The target was an HTH marR-type domain-containing protein from Micrococcales.

Target sequence: MWEMAGSALMDGRILGYLMMMREPYVSSADLGSALSASAGSVSMSTRRLVDSGFIKRHVVPGDRSHYFRAEDDIWGSWLAGERRYLDRQRITIEQGLSVLDPANGQDEEVRRRLVNGRDYMAWVSQYHRKMLADWEAFKADRDETAQEAEPTPPDPSQEPR

Starting minibinder: SSDEKKEALNGVKTAKSIEELKKAIKKAKKFPLSDEFEEALDDLEEFLDNNDDDGDEEEMFQIMFLMVQFMILLALEQERQ

Predicted starting complex, target first:
Amino acid sequence: MWEMAGSALMDGRILGYLMMMREPYVSSADLGSALSASAGSVSMSTRRLVDSGFIKRHVVPGDRSHYFRAEDDIWGSWLAGERRYLDRQRITIEQGLSVLDPANGQDEEVRRRLVNGRDYMAWVSQYHRKMLADWEAFKADRDETAQEAEPTPPDPSQEPR
Amino acid sequence: SSDEKKEALNGVKTAKSIEELKKAIKKAKKFPLSDEFEEALDDLEEFLDNNDDDGDEEEMFQIMFLMVQFMILLALEQERQ
């Protein structure tokens, strides 16, 4: 219970810290100090967060420390994570179906419910894939529009005296 | 006092067990916080009270993002200093 919940809490603490930091990146030692966390806990959490696409490693030449920053688009990663959850549930249901005897009429109601759940998970997963593609298209369009509407550079002489 | 509020909020950030975290949340809620911050602490506490089973990926994402929300609100609270 606590091992998994404690890991998820640490992931949230690190991700939230990195999202709100003003520094361009921070070391794992700084994360440990800020969160009163062991080096092992920080190391495992940052690995999970990198593997999930929520944060990036940053390499400083000549420095052996491990540095991190948040991804600019963690919400696309969040959407992809929900899709992976649906895919895992579908796989679990497929395993349940594989143990039913198709010749056993007593399993008919169970089979019907499992088939419906499998089909639901597969159907929703396709919508999540489309939503992510649409999100990527939205970001591309937003970035093009922002470049076209780039603000006039500030005039240094506008500061009042 | 402002120092007591900071310590209470730090307890939520650094708690090392479920029971320690629940105690820290209750202590933090005794201080004046924005409605959003109180709601975020309530949501975190409710999740911890109702979800004794770990194990599925959705629950892990839920509690992770509840903590992300807390960390964002904490950073905003520190800027009010």
């Amino acid at each position: 219970m606590w091992e998994m919940a404690g890991s998820a809490l640490m992931d949230g603490r690190i991700l939230g810290y990195l999202m709100m930091m003003r520094e361009p990146y921070v070391s794992s030692a700084d994360l440990g100090s800020a969160l009163s966390a062991s080096a092992g806990s920080v190391s495992m959490s940052t690995r999970r967060l990198v593997d999930s696409g929520f944060i990036k490693r940053h390499v400083v030449p000549g420095d052996r420390s491990h540095y991190f920053r948040a991804e600019d688009d963690i919400w696309g990663s969040w959407l992809a994570g929900e899709r992976r959850y649906l895919d895992r549930q579908r796989i679990t249901i497929e395993q349940g179906l594989s143990v039913l005897d198709p010749a056993n009429g007593q399993d008919e109601e169970v089979r019907r419910r499992l088939v419906n759940g499998r089909d639901y998970m597969a159907w929703v997963s396709q919508y999540h894939r489309k939503m992510l593609a649409d999100w990527e298209a939205f970001k591309a369009d937003r970035d093009e529009t922002a470049q076209e509407a780039e603000p006039t550079p500030p005039d240094p002489s506008q500061e009042p005296r | 006092s402002s120092d007591e509020k900071k310590e209470a909020l730090n307890g939520v950030k650094t708690a090392k067990s479920i029971e320690e975290l629940k105690k820290a949340i209750k202590k933090a809620k005794k201080f004046p916080l924005s409605d959003e911050f109180e709601e975020a602490l309530d949501d975190l506490e409710e999740f911890l009270d109702n979800n004794d089973d770990d194990g599925d990926e959705e629950e892990m994402f839920q509690i992770m993002f509840l903590m992300v929300q807390f960390m964002i609100l904490l950073a905003l609270e520190q800027e009010r200093q």

All structures and effects on binding described here were computed predictions, and none was measured.

## Mutant 1: Met71Gln

Met71Gln was predicted to lower affinity sharply relative to the starting design, which remained the template. Met71, on binder helix 4, had rested against the target's Arg13, Gly16 and Tyr17. With glutamine there, the complex could not be modelled reliably. Glutamine has a similar reach, so the likely problem was placing a polar amide where a greasy side chain had been.

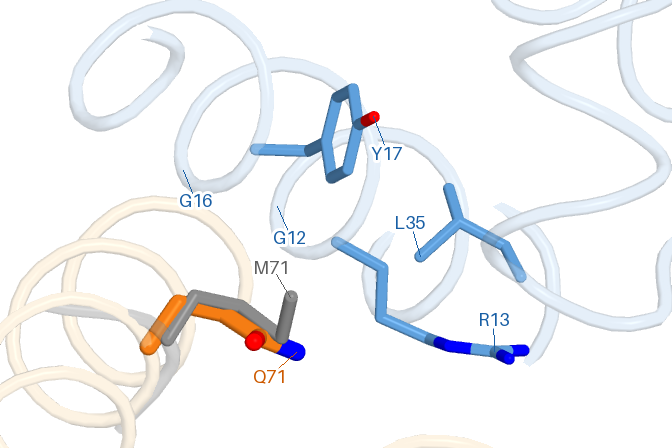
Met71Gln, with the old side chain in gray, the new one in orange, and target residues including Arg13, Gly16 and Tyr17 in blue. These views use one predicted model apiece and draw its polar contacts as dashes; a bond that most other predictions lack is treated as absent in the text.

## Mutant 2: Phe65Tyr

Between Phe65Tyr and the template, predicted binding favored the template by a wide margin. Phe65, on binder helix 4, had touched the target's Phe54 and Trp78, whereas tyrosine met Trp75 instead. The added hydroxyl may have suited this aromatic patch poorly and drawn the ring away from Trp78.

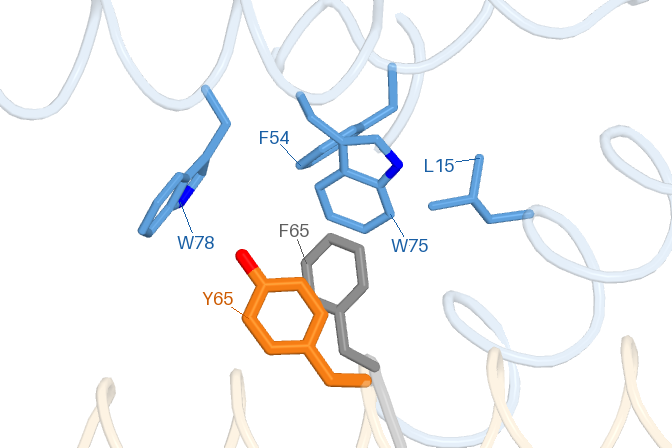
Phe65Tyr beside target Leu15, Phe54, Trp75 and Trp78.

## Mutant 3: Phe65Gln/Met67Asn/Leu76Lys

With Phe65Gln/Met67Asn/Leu76Lys, binding was expected to be far poorer than the template's. Along binder helix 4, Phe65 had covered target Phe54 and Trp78, Met67 had lain across target Leu9, Gly12 and Arg13, and Leu76 had met target Met20. The mutant found no convincing binding mode. Turning so much of a hydrophobic face polar was a plausible cause, though no swap could be singled out.

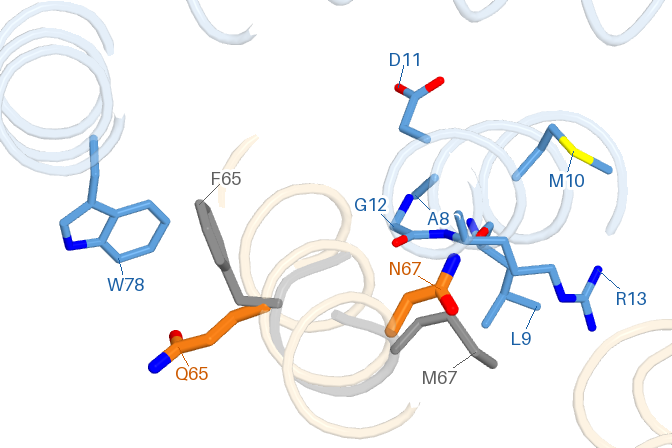
Met67Asn and Phe65Gln overlaid on the template's pose, near target Leu9, Gly12, Arg13 and Trp78.

## Mutant 4: Lys13Ile

In the predictions, Lys13Ile performed on par with the template and was not kept. On binder helix 1, isoleucine preserved the backbone hydrogen bond to target Arg13 and the contact with target Leu35, but lost lysine's hydrogen bond to the backbone of target Ala34. Binder Thr14 also let go of target Leu35, and binder Glu58 of target Tyr85. None of the lost contacts therefore appeared essential.

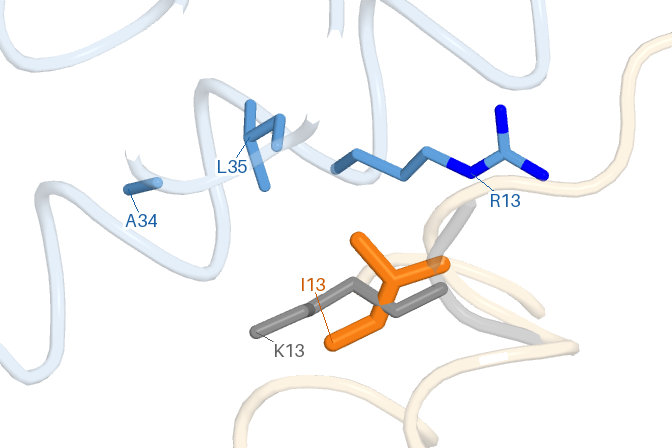
Lys13Ile with target Arg13, Ala34 and Leu35.

## Mutant 5: Gly55Leu

The computed outcome of Gly55Leu was positive for binding, and this mutant became the template. Gly55, in a binder loop, had only grazed target Met4, while leucine settled against target Ala5. This new nonpolar contact probably explained the gain, which came despite the loss of the hydrogen bond from binder Glu58 to target Tyr85.

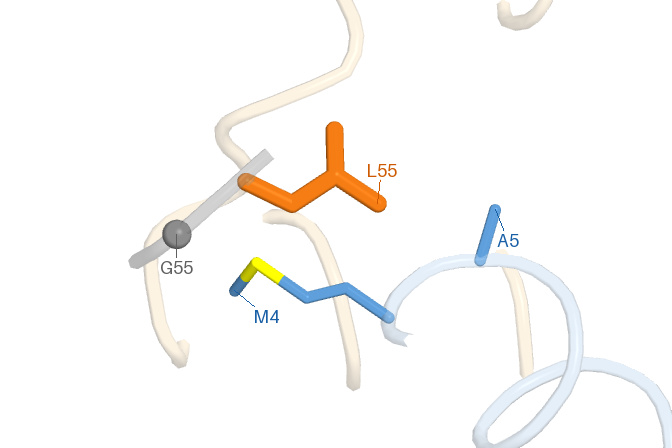
Gly55Leu next to target Met4 and Ala5.

## Mutant 6: Ile18Ser/Asp54Arg/Met64Glu

Modelling suggested that, with Ile18Ser/Asp54Arg/Met64Glu, the binder lost much of its affinity. Ile18 on binder helix 2 had leaned on target Trp2, loop residue Asp54 had brushed target Met4, and Met64 on helix 4 had fitted against target Ala8, Asp11 and Phe54. No dependable complex emerged. A glutamate beside target Asp11 could have been repelled, but the small, polar serine could also have cost packing against Trp2.

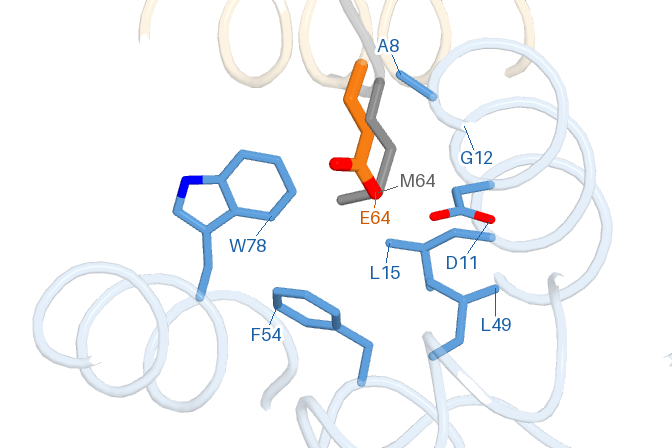
Met64Glu among target Ala8, Asp11, Leu15, Phe54 and Trp78.

## Mutant 7: Asp54Gln

Asp54Gln was predicted to preserve affinity, and the template stayed as it was. Both side chains in this binder loop made only glancing contact with target Met4. With so little interaction at stake, the negative charge seemed dispensable.

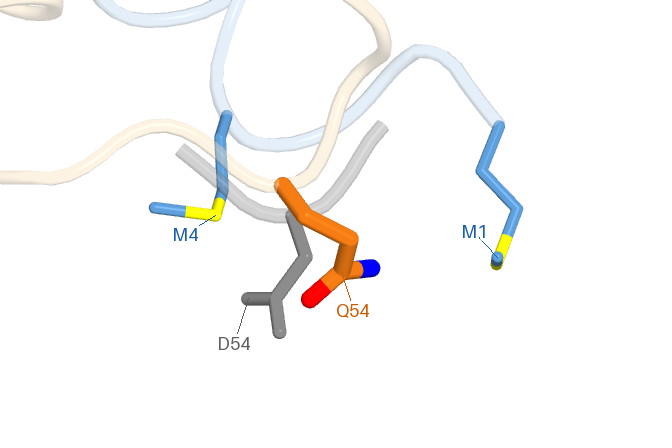
Asp54Gln near target Met1 and Met4.

## Mutant 8: Met64His

Against Met64His, the template held a large advantage in predicted binding. The binder's methionine had nestled against target Ala8, Asp11 and Phe54, and with histidine the binder's placement became uncertain. This lone swap showed that position 64 was sensitive in its own right, probably because a polar ring was a poor substitute for nonpolar packing.

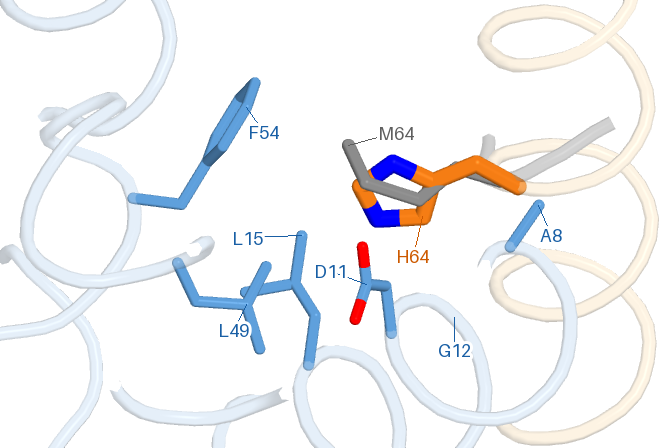
Met64His with target Ala8, Asp11, Leu15, Leu49 and Phe54.

## Mutant 9: Val12Leu/Lys16Met/Met67Gln

Once Val12Leu/Lys16Met/Met67Gln was introduced, binding was expected to be much weaker than the template's. Binder position 12, on helix 1, lost its backbone hydrogen bond to target Arg13, and loop position 16 lost its hydrogen bond to the backbone of target Ser36. Gln67 kept methionine's target neighbors, Leu9, Gly12 and Arg13, but offered them a more polar surface.

Elsewhere, binder Lys13, Leu21 and Met64 lost interactions with target Ala34, Leu9 and Ala8, respectively, while binder Leu55 and Ile63 picked up target Met4 and Ala8. Either the missing hydrogen bonds or the polar residue at 67 could have contributed to the drop.

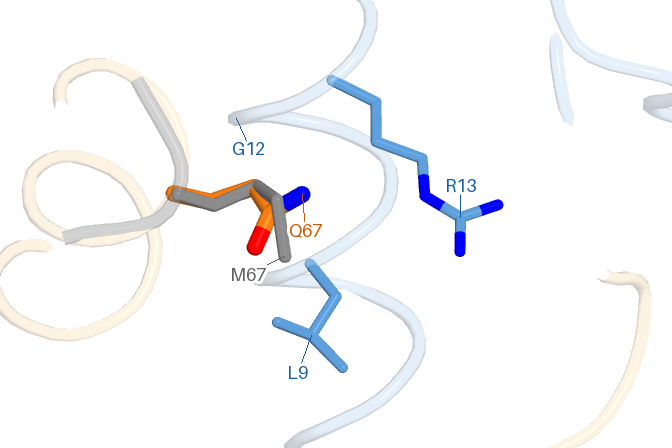
Met67Gln beside target Leu9, Gly12 and Arg13.

## Mutant 10: Thr14Ala/Ala15Ile/Glu58Trp

Thr14Ala/Ala15Ile/Glu58Trp performed far worse than the template in the predictions. Binder Thr14 had touched target Leu35 and Ser36, the backbone of loop residue Ala15 had hydrogen-bonded to target Arg13, and Glu58 on helix 4 had rested on target Tyr85. The mutant gave no trustworthy complex. Extra bulk at 15 or 58 may have crowded the interface, but the effects could not be separated.

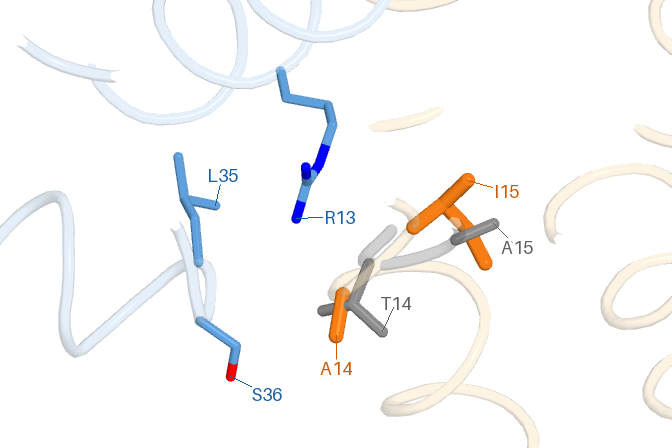
Thr14Ala and Ala15Ile with target Arg13, Leu35 and Ser36.

## Mutant 11: Lys13Arg/Asp53Arg/Ile63Val

For Lys13Arg/Asp53Arg/Ile63Val, the computed outcome against the template was strongly negative. The binder's new Arg13 kept the hydrogen bonds to target Arg13 and Ala34 but left target Leu35. In the binder loop, Arg53 scarcely reached target Met1, which aspartate had contacted. Val63 on helix 4 retained target Leu9 and added Ala8, while binder Lys16 lost its hydrogen bond to target Ser36. These modest shifts did not readily explain so large a drop.

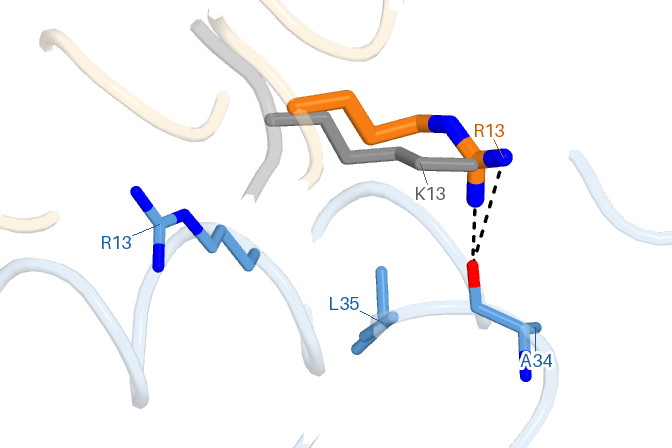
The binder's Lys13Arg swap near the target's Arg13, Ala34 and Leu35.

## Mutant 12: Val12Lys

Modelling indicated that Val12Lys cost the binder a great deal of affinity. Val12 had engaged target Arg13 through a backbone hydrogen bond, and the mutant could not be placed with confidence. Lysine has the same backbone, so that contact alone did not explain the result. A positive charge near target Arg13, or disturbed packing of binder helix 1, might have been responsible.

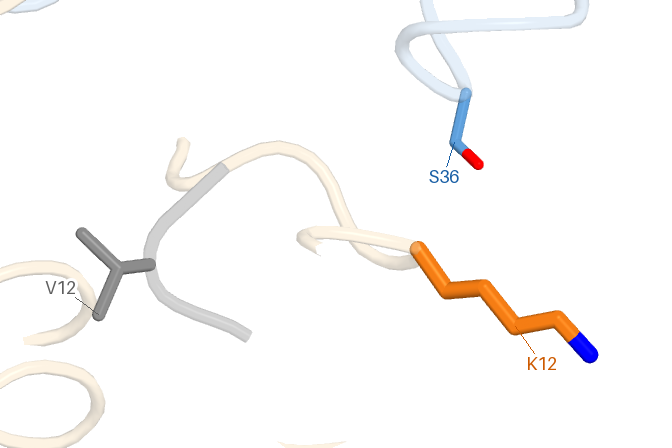
Val12Lys overlaid on the template's pose, with target Ser36.

## Mutant 13: Asp53Ile/Met60Glu/Met67Trp

Asp53Ile/Met60Glu/Met67Trp was predicted to be strongly affinity-lowering. In the template, binder Asp53 had touched target Met1, Met60 had covered target Met4 and Ala8, and Met67 had spanned target Leu9, Gly12 and Arg13. The mutant had no well-defined bound position. A charge on the nonpolar patch at 60 and a bulky indole at 67 were both reasonable suspects, though neither was tested alone.

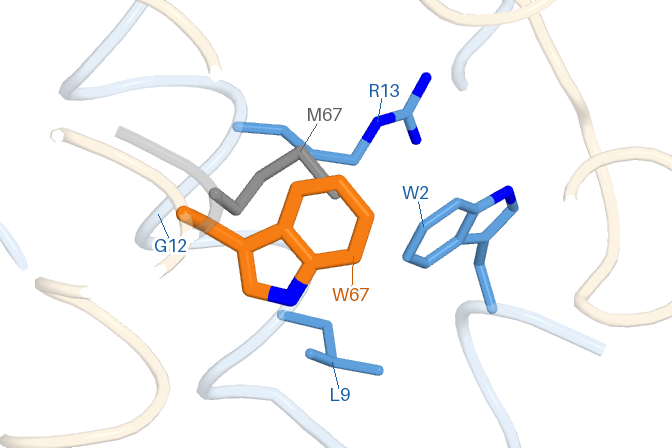
Met67Trp with target Trp2, Leu9, Gly12 and Arg13.

## Mutant 14: Asp56Asn/Phe61Arg/Phe65Met

Between Asp56Asn/Phe61Arg/Phe65Met and the template, predicted binding favored the mutant. It became the new template, carrying these swaps along with Gly55Leu.

On binder helix 4, Phe61 had rested on target Phe54. Arginine instead lay along target Trp78, Gly81 and Glu82, forming a hydrogen bond to the Trp78 backbone and a salt bridge with Glu82. Binder Phe65 had been touching target Phe54, Trp75 and Trp78, and methionine kept both tryptophans. Loop residue Asp56 had skimmed target Tyr85, while asparagine made no consistent contact.

Arg61 offered an attractive explanation, with a long stem for packing and a charged tip for an acidic partner, and flexible Met65 may have accommodated it. Still, no mutant isolated any of these swaps, so the credit belonged to the set.

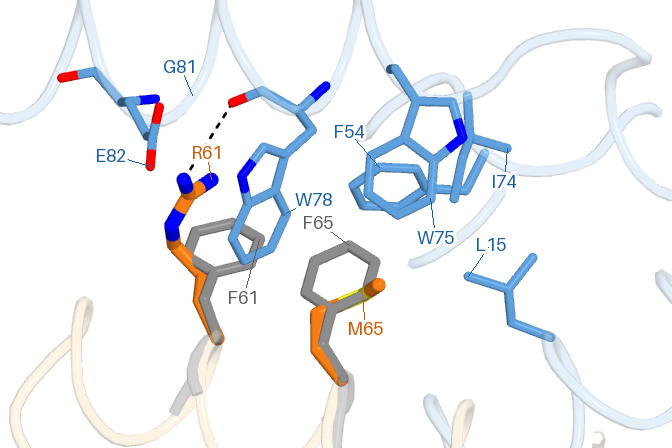
Phe65Met and Phe61Arg with target Phe54, Trp75, Trp78, Gly81 and Glu82.

## Mutant 15: Met64Phe

With Met64Phe, binding was expected to be comparable, and the template kept methionine. Binder Met64 by then touched target Asp11, Phe54 and Trp78. Phenylalanine held these and also reached target Gly12, Leu15 and Leu49, with no clear benefit. Taken with the earlier histidine result, this suggested that the site had room for a ring, provided it was hydrophobic.

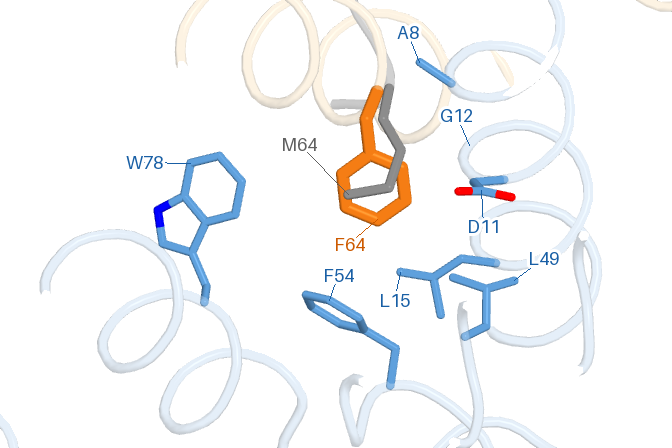
Met64Phe among target Asp11, Gly12, Leu15, Leu49, Phe54 and Trp78.

## Mutant 16: Thr14Asn

Thr14Asn performed about as well as the template in the predictions and was not carried forward. At the end of binder helix 1, threonine had touched target Leu35 and Ser36, whereas asparagine kept only Ser36. As with Lys13Ile, the contact between position 14 and target Leu35 appeared to matter little.

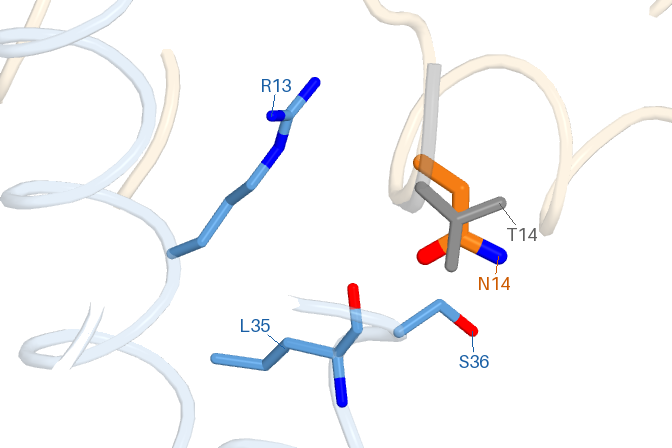
Thr14Asn beside target Arg13, Leu35 and Ser36.

## Mutant 17: Glu57Leu

The computed effect of Glu57Leu on binding was strongly negative. Glu57, on binder helix 4, had formed a salt bridge with target Arg88, and with leucine no reliable complex was obtained. Leucine cannot pair with a charge, so losing that bridge was the likeliest cause.

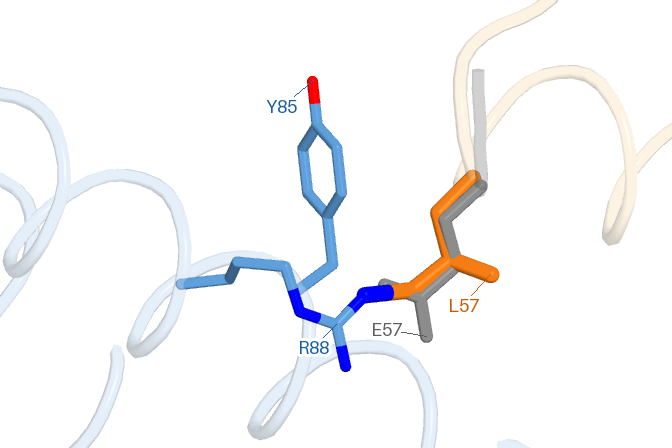
Glu57Leu near target Tyr85 and Arg88.

## What the predictions favored

The best design was mutant 14, which differed from the start by Gly55Leu/Asp56Asn/Phe61Arg/Phe65Met and was predicted to bind better, with a confidently modelled interface.

Final sequence: SSDEKKEALNGVKTAKSIEELKKAIKKAKKFPLSDEFEEALDDLEEFLDNNDDDLNEEEMRQIMMLMVQFMILLALEQERQ

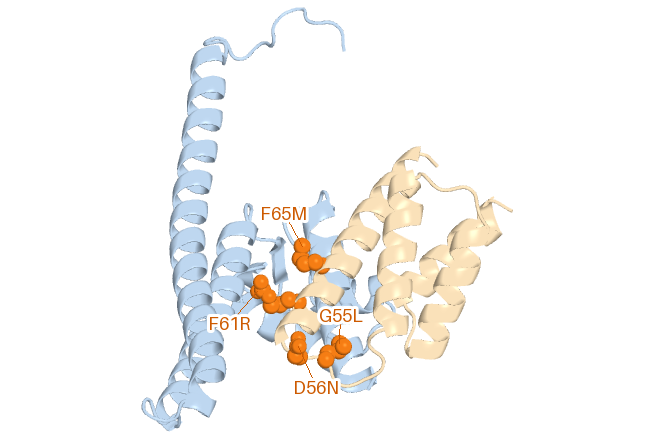
The final complex, with the target in pale blue, the binder in pale orange, and the side chains that differ from the start as orange spheres.

The predictions favored a hydrophobic face on binder helix 4. The clearest evidence was for methionine at 71 and methionine or phenylalanine at 64. Position 65 did well with phenylalanine or, in the final combination, methionine, both touching target Trp78. Binder Met60, Ile63, Met67 and Leu76 extended this face, although they were only changed alongside other residues.

Around that core, the predictions favored binder Leu55 against target Ala5 and Glu57 opposite target Arg88. Binder Arg61, paired with target Glu82, was favored together with Asn56 and Met65. Val12 was best left in place, in the binder stretch whose backbone held target Arg13. Binder positions 13, 14 and 54 were more forgiving, accepting isoleucine, asparagine and glutamine, respectively.

The changes to avoid, by these predictions, were polar or charged groups in the hydrophobic core (even a tyrosine hydroxyl at 65), lysine at 12, and loss of the acidic side chain at 57.